Designing a nanobody against a phage protein from Gammaproteobacteria

The target phage protein, possibly a single domain of it: MTDQQDDFMTEETLIETVKNQIEDGSPVAVKETLMRLVMTGNPREDAIEMMACALAVEVFDVMKNGAEFNQKRYKENLESLPDMSFMGDE

The starting nanobody: EVQLVESGGGLVQPGGSLRLSCAASDYISNFLLVGWYRQAPGKGREFVAAIFNDGGTEYADSVKGRFTISRDNSKNTVYLQMNSLRAEDTAVYYCAALKTIPVPSTYWGQGTQVTVSS

Folding the sequences together gives this model.
Amino acid sequence: MTDQQDDFMTEETLIETVKNQIEDGSPVAVKETLMRLVMTGNPREDAIEMMACALAVEVFDVMKNGAEFNQKRYKENLESLPDMSFMGDE
Amino acid sequence: EVQLVESGGGLVQPGGSLRLSCAASDYISNFLLVGWYRQAPGKGREFVAAIFNDGGTEYADSVKGRFTISRDNSKNTVYLQMNSLRAEDTAVYYCAALKTIPVPSTYWGQGTQVTVSS
Repeated sequence: MTDQQDDFMTEETLIETVKNQIEDGSPVAVKETLMRLVMTGNPREDAIEMMACALAVEVFDVMKNGAEFNQKRYKENLESLPDMSFMGDE
Repeated sequence: EVQLVESGGGLVQPGGSLRLSCAASDYISNFLLVGWYRQAPGKGREFVAAIFNDGGTEYADSVKGRFTISRDNSKNTVYLQMNSLRAEDTAVYYCAALKTIPVPSTYWGQGTQVTVSS
């Protein structure tokens, strides 16, 4: 097991977190977004990866600013997928 | 509900060391991240260090090399080892945690005072 101590968070961990949200059914927007992306032609794995990016933006903001998780922005960014412009410059 | 309790603060001389603890009332494996923040009088709250669910860590530049964040899941506790303390490290230190289910929420402790003074 390789730990990258200066890395923010692994993609695998963010993906697992999204999968846990899907399984939990909360927030509702997560499961709704998955269904919409799959029904519009995105493979499930690709949909989850895009959703993990939306999560990453919010988690980074919580870490950096010590703020509450911005649930409204998370929902809005999920609803915008597959548009990834909320990432800015990847 | 989720409660975080900081401890380990106190008065220490420059160059000294302290270890802060953040004890959680829930399993810390349920948090995506746990972080330490600090606020000096008259200043805004600033990021100090964070540890993520996957074991990754981040540090503010001002503490890198001097502070180490770690966790012990069996004790539901996150630690901040502070070495080579300086006067500018004087602040109230807060523990915060992010839980992403059932509803993404941030939880905060009450804070513990660290004072570095000769």

The site combined a target loop around Phe8 and Met9, helical surfaces bearing Thr13 to Asp24 and Val59 to Lys64, and loops containing Pro27 and Phe69. The nanobody met it with all three CDR loops and several framework residues. Numbering is sequential along each chain and follows no antibody scheme. Every structure and binding outcome here was computed, and nothing was measured. Each design was made from the current lead, initially the starting nanobody.

1. When introduced into this binder, L32R/G56E greatly impaired predicted binding. Leu32 in CDR1 had rested against target Met9 and Val59, while Gly56 in CDR2 had no stable partner. The variant could not be placed reliably on the target. A charge beside those nonpolar residues may have been costly, but neither substitution was tested alone.

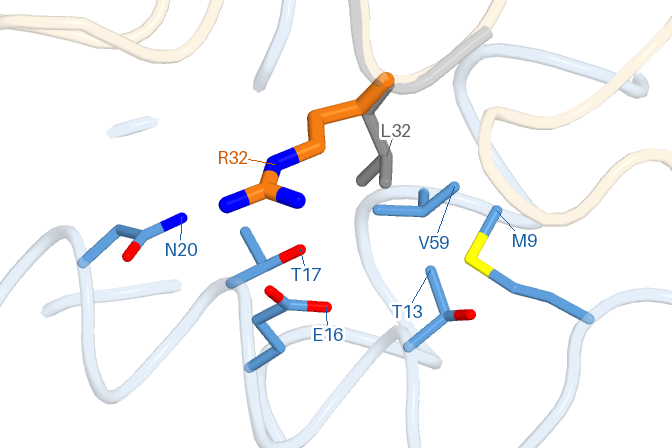
L32R laid onto the earlier design's pose near target Met9 and Val59, with the old side chain gray, the new one orange and target residues blue. Throughout, dashed lines are the polar contacts of just the one model drawn; the text counts only contacts that most of the models share.

2. Carrying D54S/T57Y, the binder was predicted to bind better and became the current lead. In CDR2, Asp54 had hydrogen-bonded to target Thr10 and Thr13, whereas Ser54 kept only the packing against Thr13. Thr57 had grazed target Asp7, and Tyr57 grazed Gln5 instead. Binder Pro102 also lost a backbone hydrogen bond to target Ser26. These contacts did not explain the gain, although shedding a negative charge near an acidic target may have helped.

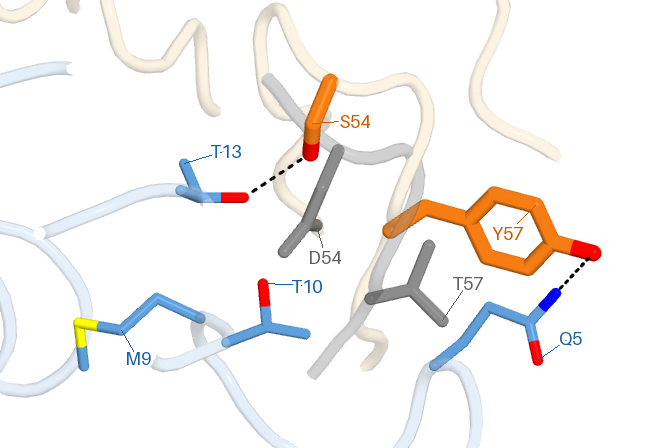
D54S/T57Y with target Gln5, Met9, Thr10 and Thr13.

3. Relative to the current lead, L32V/F52Y was expected to bind far worse. Leu32 had contacted target Val59, and Phe52 in CDR2 had lain against Phe8, Met9 and Met63. No dependable complex emerged. Shortening one side chain or adding a hydroxyl to the other could have disturbed this hydrophobic patch.

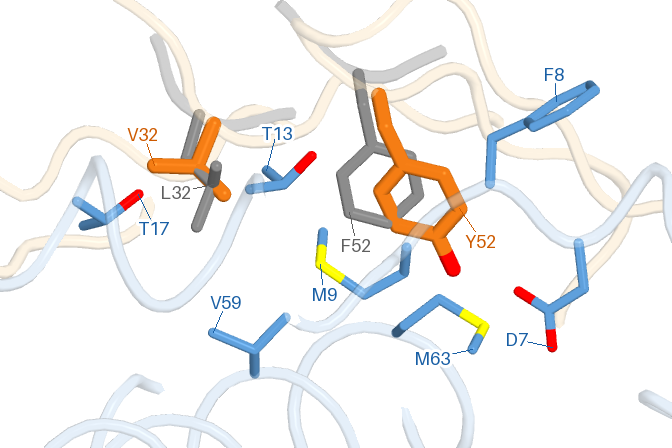
L32V/F52Y with target Phe8, Met9, Val59 and Met63.

4. Introducing T106V improved predicted binding, and the substitution was carried forward. Thr106 in CDR3 had touched target Glu68 and hydrogen-bonded to the backbone of Phe69. Valine gave up that bond, kept Glu68 and reached Val62, while binder Phe47 gained contact with target Lys64. Valine resembles threonine with a methyl in place of the hydroxyl, so nonpolar packing apparently outweighed the hydrogen bond here.

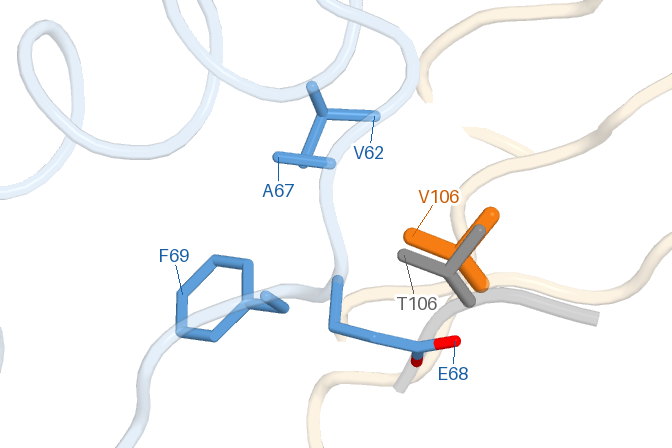
T106V with target Val62, Glu68 and Phe69.

5. With G56D/V106P, the binder fared far worse than the current lead in the predictions, and its placement was uncertain. Val106 had packed against target Val62 and Glu68, while Gly56 had no lasting contact. Proline restricts the backbone and may have distorted CDR3, or the acidic target may have repelled the new aspartate.

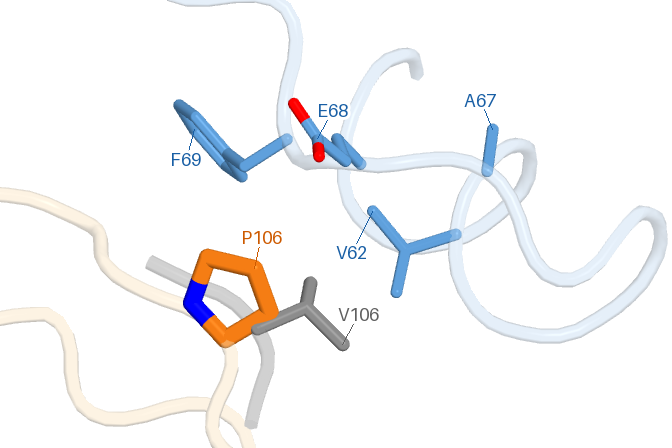
V106P with target Val62, Glu68 and Phe69.

6. Compared with the current lead, G55S/L98T was predicted to bind far worse. Position 55 in CDR2 made no consistent contact before or after. Leu98 in CDR3 had nestled against target Val62 and Phe69, but the shorter, more polar threonine only brushed Val62. That lost packing was a plausible cause, though an effect of Ser55 on loop shape could not be excluded.

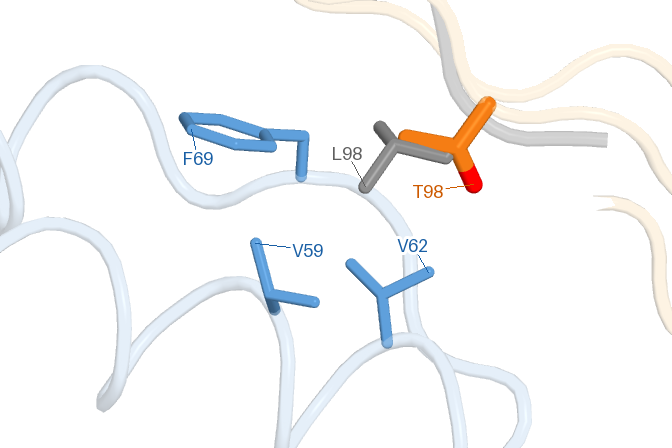
L98T with target Val59, Val62 and Phe69.

7. On its own, L98F severely weakened modelled binding. Leucine's fit against target Val62 and Phe69 gave way to a complex that could not be predicted with confidence. Hydrophobicity alone seemed insufficient, perhaps because the rigid ring was too large for the space.

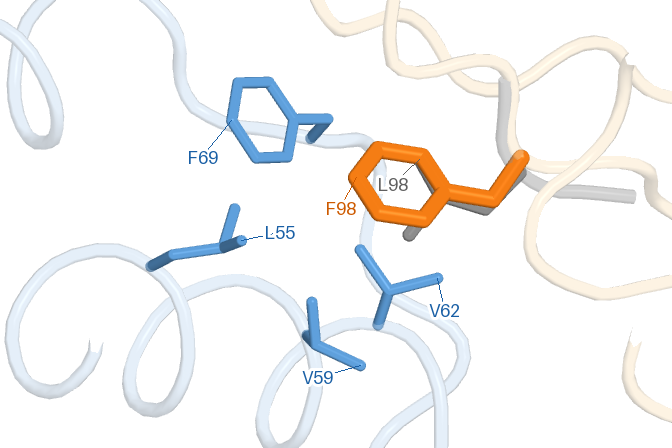
L98F with target Leu55, Val59, Val62 and Phe69.

8. Carrying A50R, the binder was expected to bind far worse than the current lead. Ala50 in CDR2 had sat against target Met63, and the variant had no convincing binding mode. A spot suited to a methyl group probably offered a long, charged arginine neither room nor enough water.

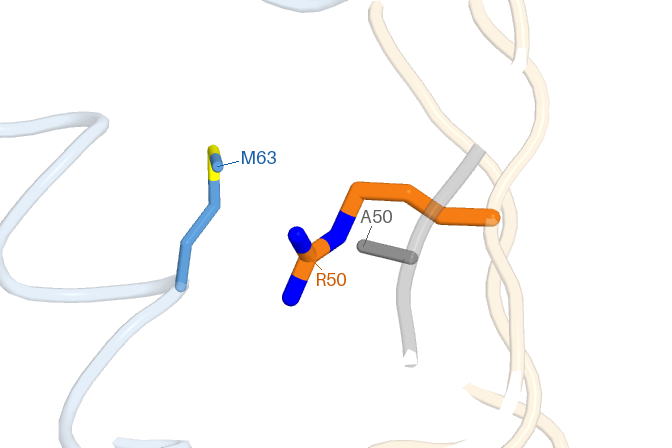
A50R with target Met63.

9. Relative to the current lead, L98P/P104Y had far poorer computed binding and no reliable placement. Leu98 had contacted target Val62 and Phe69. Pro104, also in CDR3, had lain against target Pro27 and Phe69, with its backbone hydrogen-bonded to Gln71. Either substitution could have spoiled the loop's fit around Phe69.

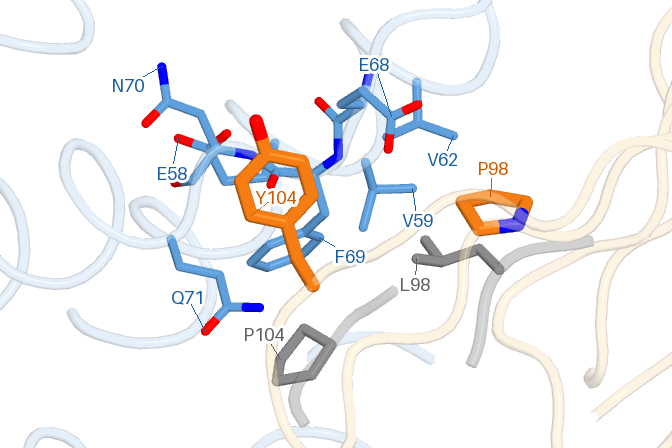
L98P/P104Y laid onto the earlier design's pose near target Val62, Phe69 and Gln71.

10. When introduced together, L32F/F52L greatly impaired predicted binding. In the current lead, both positions touched target Val59, and Phe52 also touched Met63. The variant's contacts were uncertain. Exchanging the two side chains preserved their overall hydrophobicity, which suggested that the location of the bulk mattered.

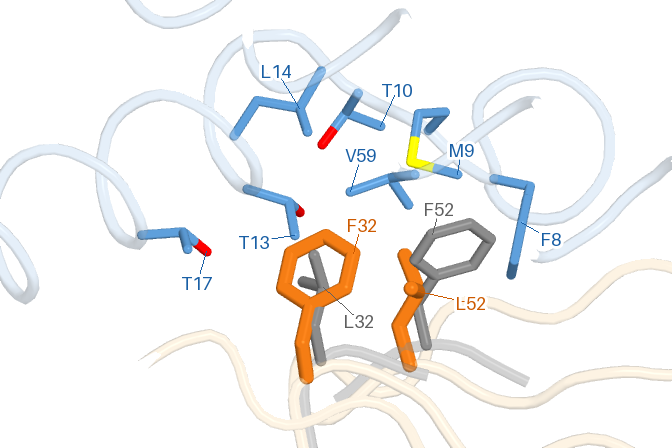
L32F/F52L with target Phe8, Met9 and Val59.

11. Bearing S54G/V106T, the binder was predicted to bind worse than the current lead. In that lead, Ser54 both packed against and hydrogen-bonded to target Thr13, which glycine scarcely reached. Restoring Thr106 kept target Glu68 but lost Val62. Binder Phe47 and Phe52 also parted from target Lys64 and Val59, respectively. The result agreed with the preference for valine in design 4, leaving the share of S54G unknown.

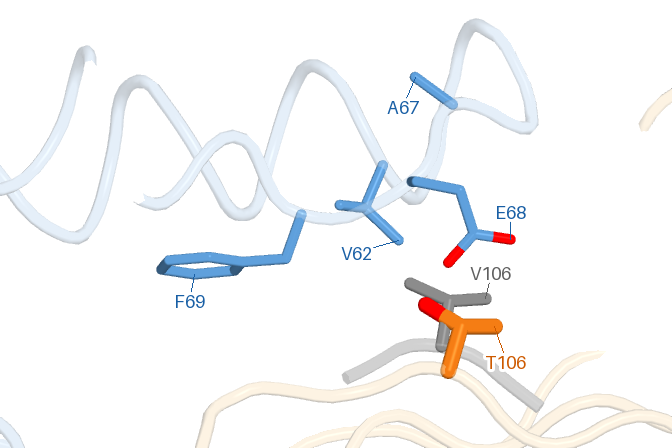
V106T with target Val62, Glu68 and Phe69.

12. Against the current lead, P104L was expected to bind far worse. Proline had engaged target Pro27, Phe69 and Gln71, whereas leucine yielded no trustworthy complex. Since both are nonpolar, proline's compact ring and its restraint of the backbone were probably what counted.

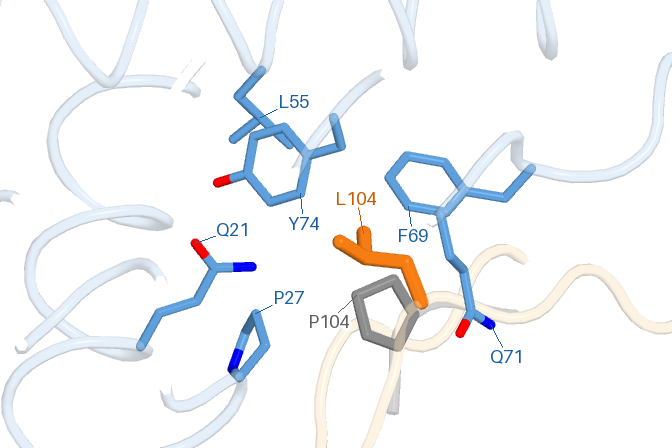
P104L with target Pro27, Phe69 and Gln71.

13. Introducing V103Y/P104L sharply reduced modelled binding and left the binder's position unresolved. Val103 in CDR3 had only skimmed target Gln71, next to the contacts made by binder Pro104. P104L alone had already caused a large loss, and the neighbouring tyrosine did not rescue it.

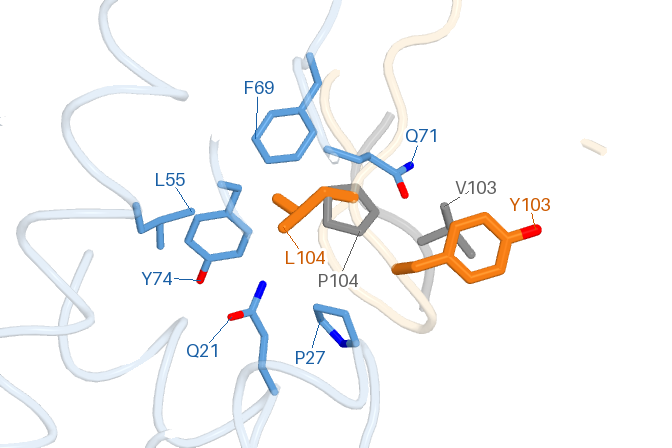
V103Y/P104L with target Pro27, Phe69, Gln71 and Tyr74.

14. Carrying P102S/V103Y, the binder was predicted to bind far worse than the current lead. Pro102 in CDR3 had lightly touched target Asp24, Ser26 and Pro27, and the backbone of Ser102 now hydrogen-bonded to Asp24. Tyr103 and Pro104 both gained packing against target Gln71. These added contacts did not explain the loss, though removing a proline may have loosened the loop.

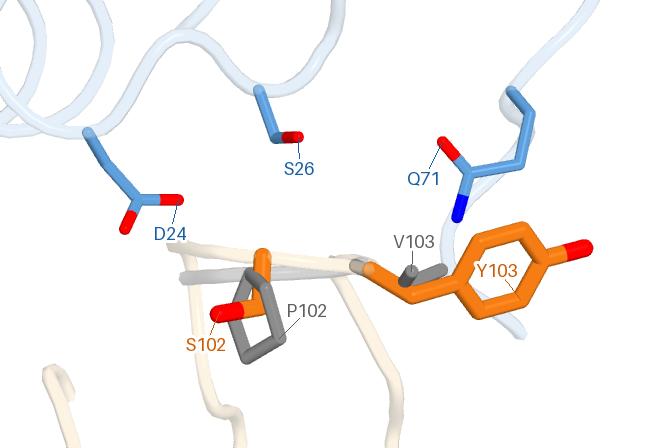
P102S/V103Y with target Asp24, Ser26 and Gln71.

15. Relative to the current lead, F52G/L98I was computed to bind far worse, with no credible arrangement on the target. Phe52 had met target Val59 and Met63, and Leu98 had met Val62 and Phe69. Glycine may have made CDR2 too flexible, or isoleucine's branching near the backbone may have fitted poorly.

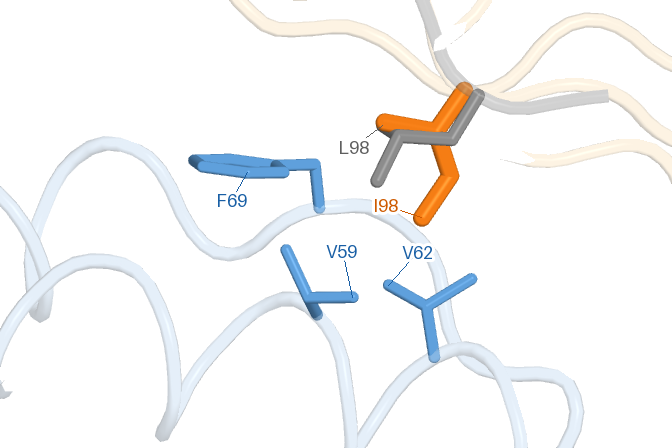
L98I with target Val59, Val62 and Phe69.

16. When introduced into this binder, L33F/F52A greatly improved predicted binding, and both substitutions were kept. Leu33 in CDR1 had hardly reached target Val59 and Met63, but Phe33 packed against Phe8, Val59, Val62 and Met63. Position 52 exchanged target Val59 and Met63 for Phe8, which binder Ala50 now contacted too. Binder Ser54 lost its contacts with target Thr13, as did Phe47 with target Lys64. Alanine plausibly made room for a better-placed ring, although neither substitution was isolated.

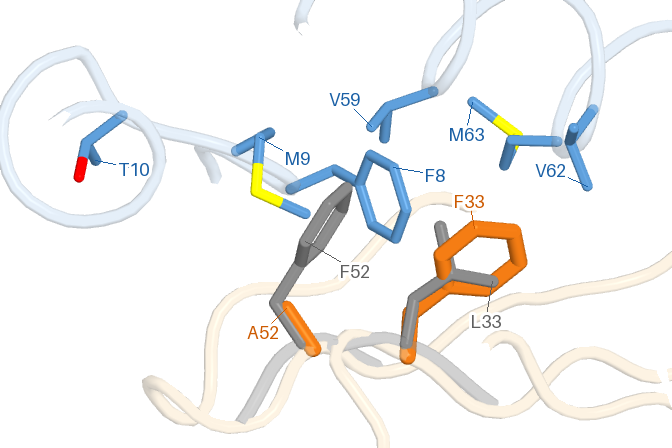
L33F/F52A with target Phe8, Val59, Val62 and Met63.

The best design overall was design 16, carrying L33F/F52A/D54S/T57Y/T106V. It had a confidently modelled interface and was predicted to bind far better than the starting nanobody.

Its sequence: EVQLVESGGGLVQPGGSLRLSCAASDYISNFLFVGWYRQAPGKGREFVAAIANSGGYEYADSVKGRFTISRDNSKNTVYLQMNSLRAEDTAVYYCAALKTIPVPSVYWGQGTQVTVSS

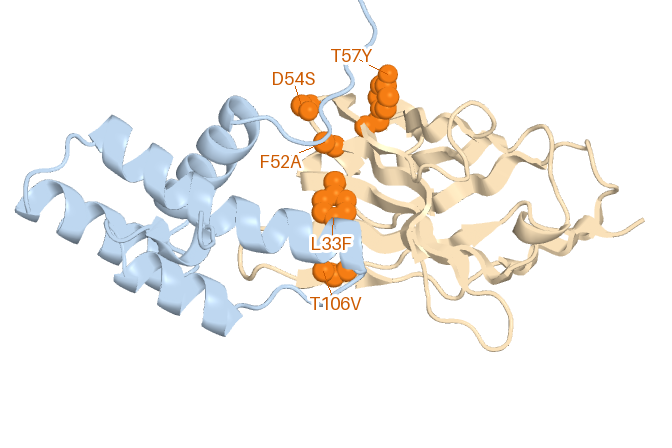
The whole final complex, with the target pale blue, the binder pale orange and side chains that differ from the start as orange spheres.

The predictions favored close hydrophobic coverage of target Phe8, Val59, Val62 and Met63. On the binder, that meant an aromatic ring at 33 paired with alanine at 52, a small residue at 50, and valine rather than threonine at 106. Around target Phe69, they favored leucine at 98 and proline at 104. Ser54 and Tyr57 helped as a pair, for unclear reasons.

Retained binder residues completed the interface. Leu32 lay against target Met9 and Val59, Tyr37 hydrogen-bonded to the backbone of target Val62 and Met63, and Thr100 and Ile101 met target Gln21. Phe47 and Glu58 contacted target Met63, and Trp108 contacted target Gly66. Of these binder residues, only Leu32 was varied.

The clearest things to avoid were arginine at 50, phenylalanine at 98 and leucine at 104, each disfavored alone. Paired substitutions also cautioned, less directly, against charges at 32 or 56, proline at 106 and the loss of Pro102. Overall, the predictions appeared to favor well-fitted nonpolar side chains and a preserved CDR3 shape over extra bulk or extra hydrogen bonds.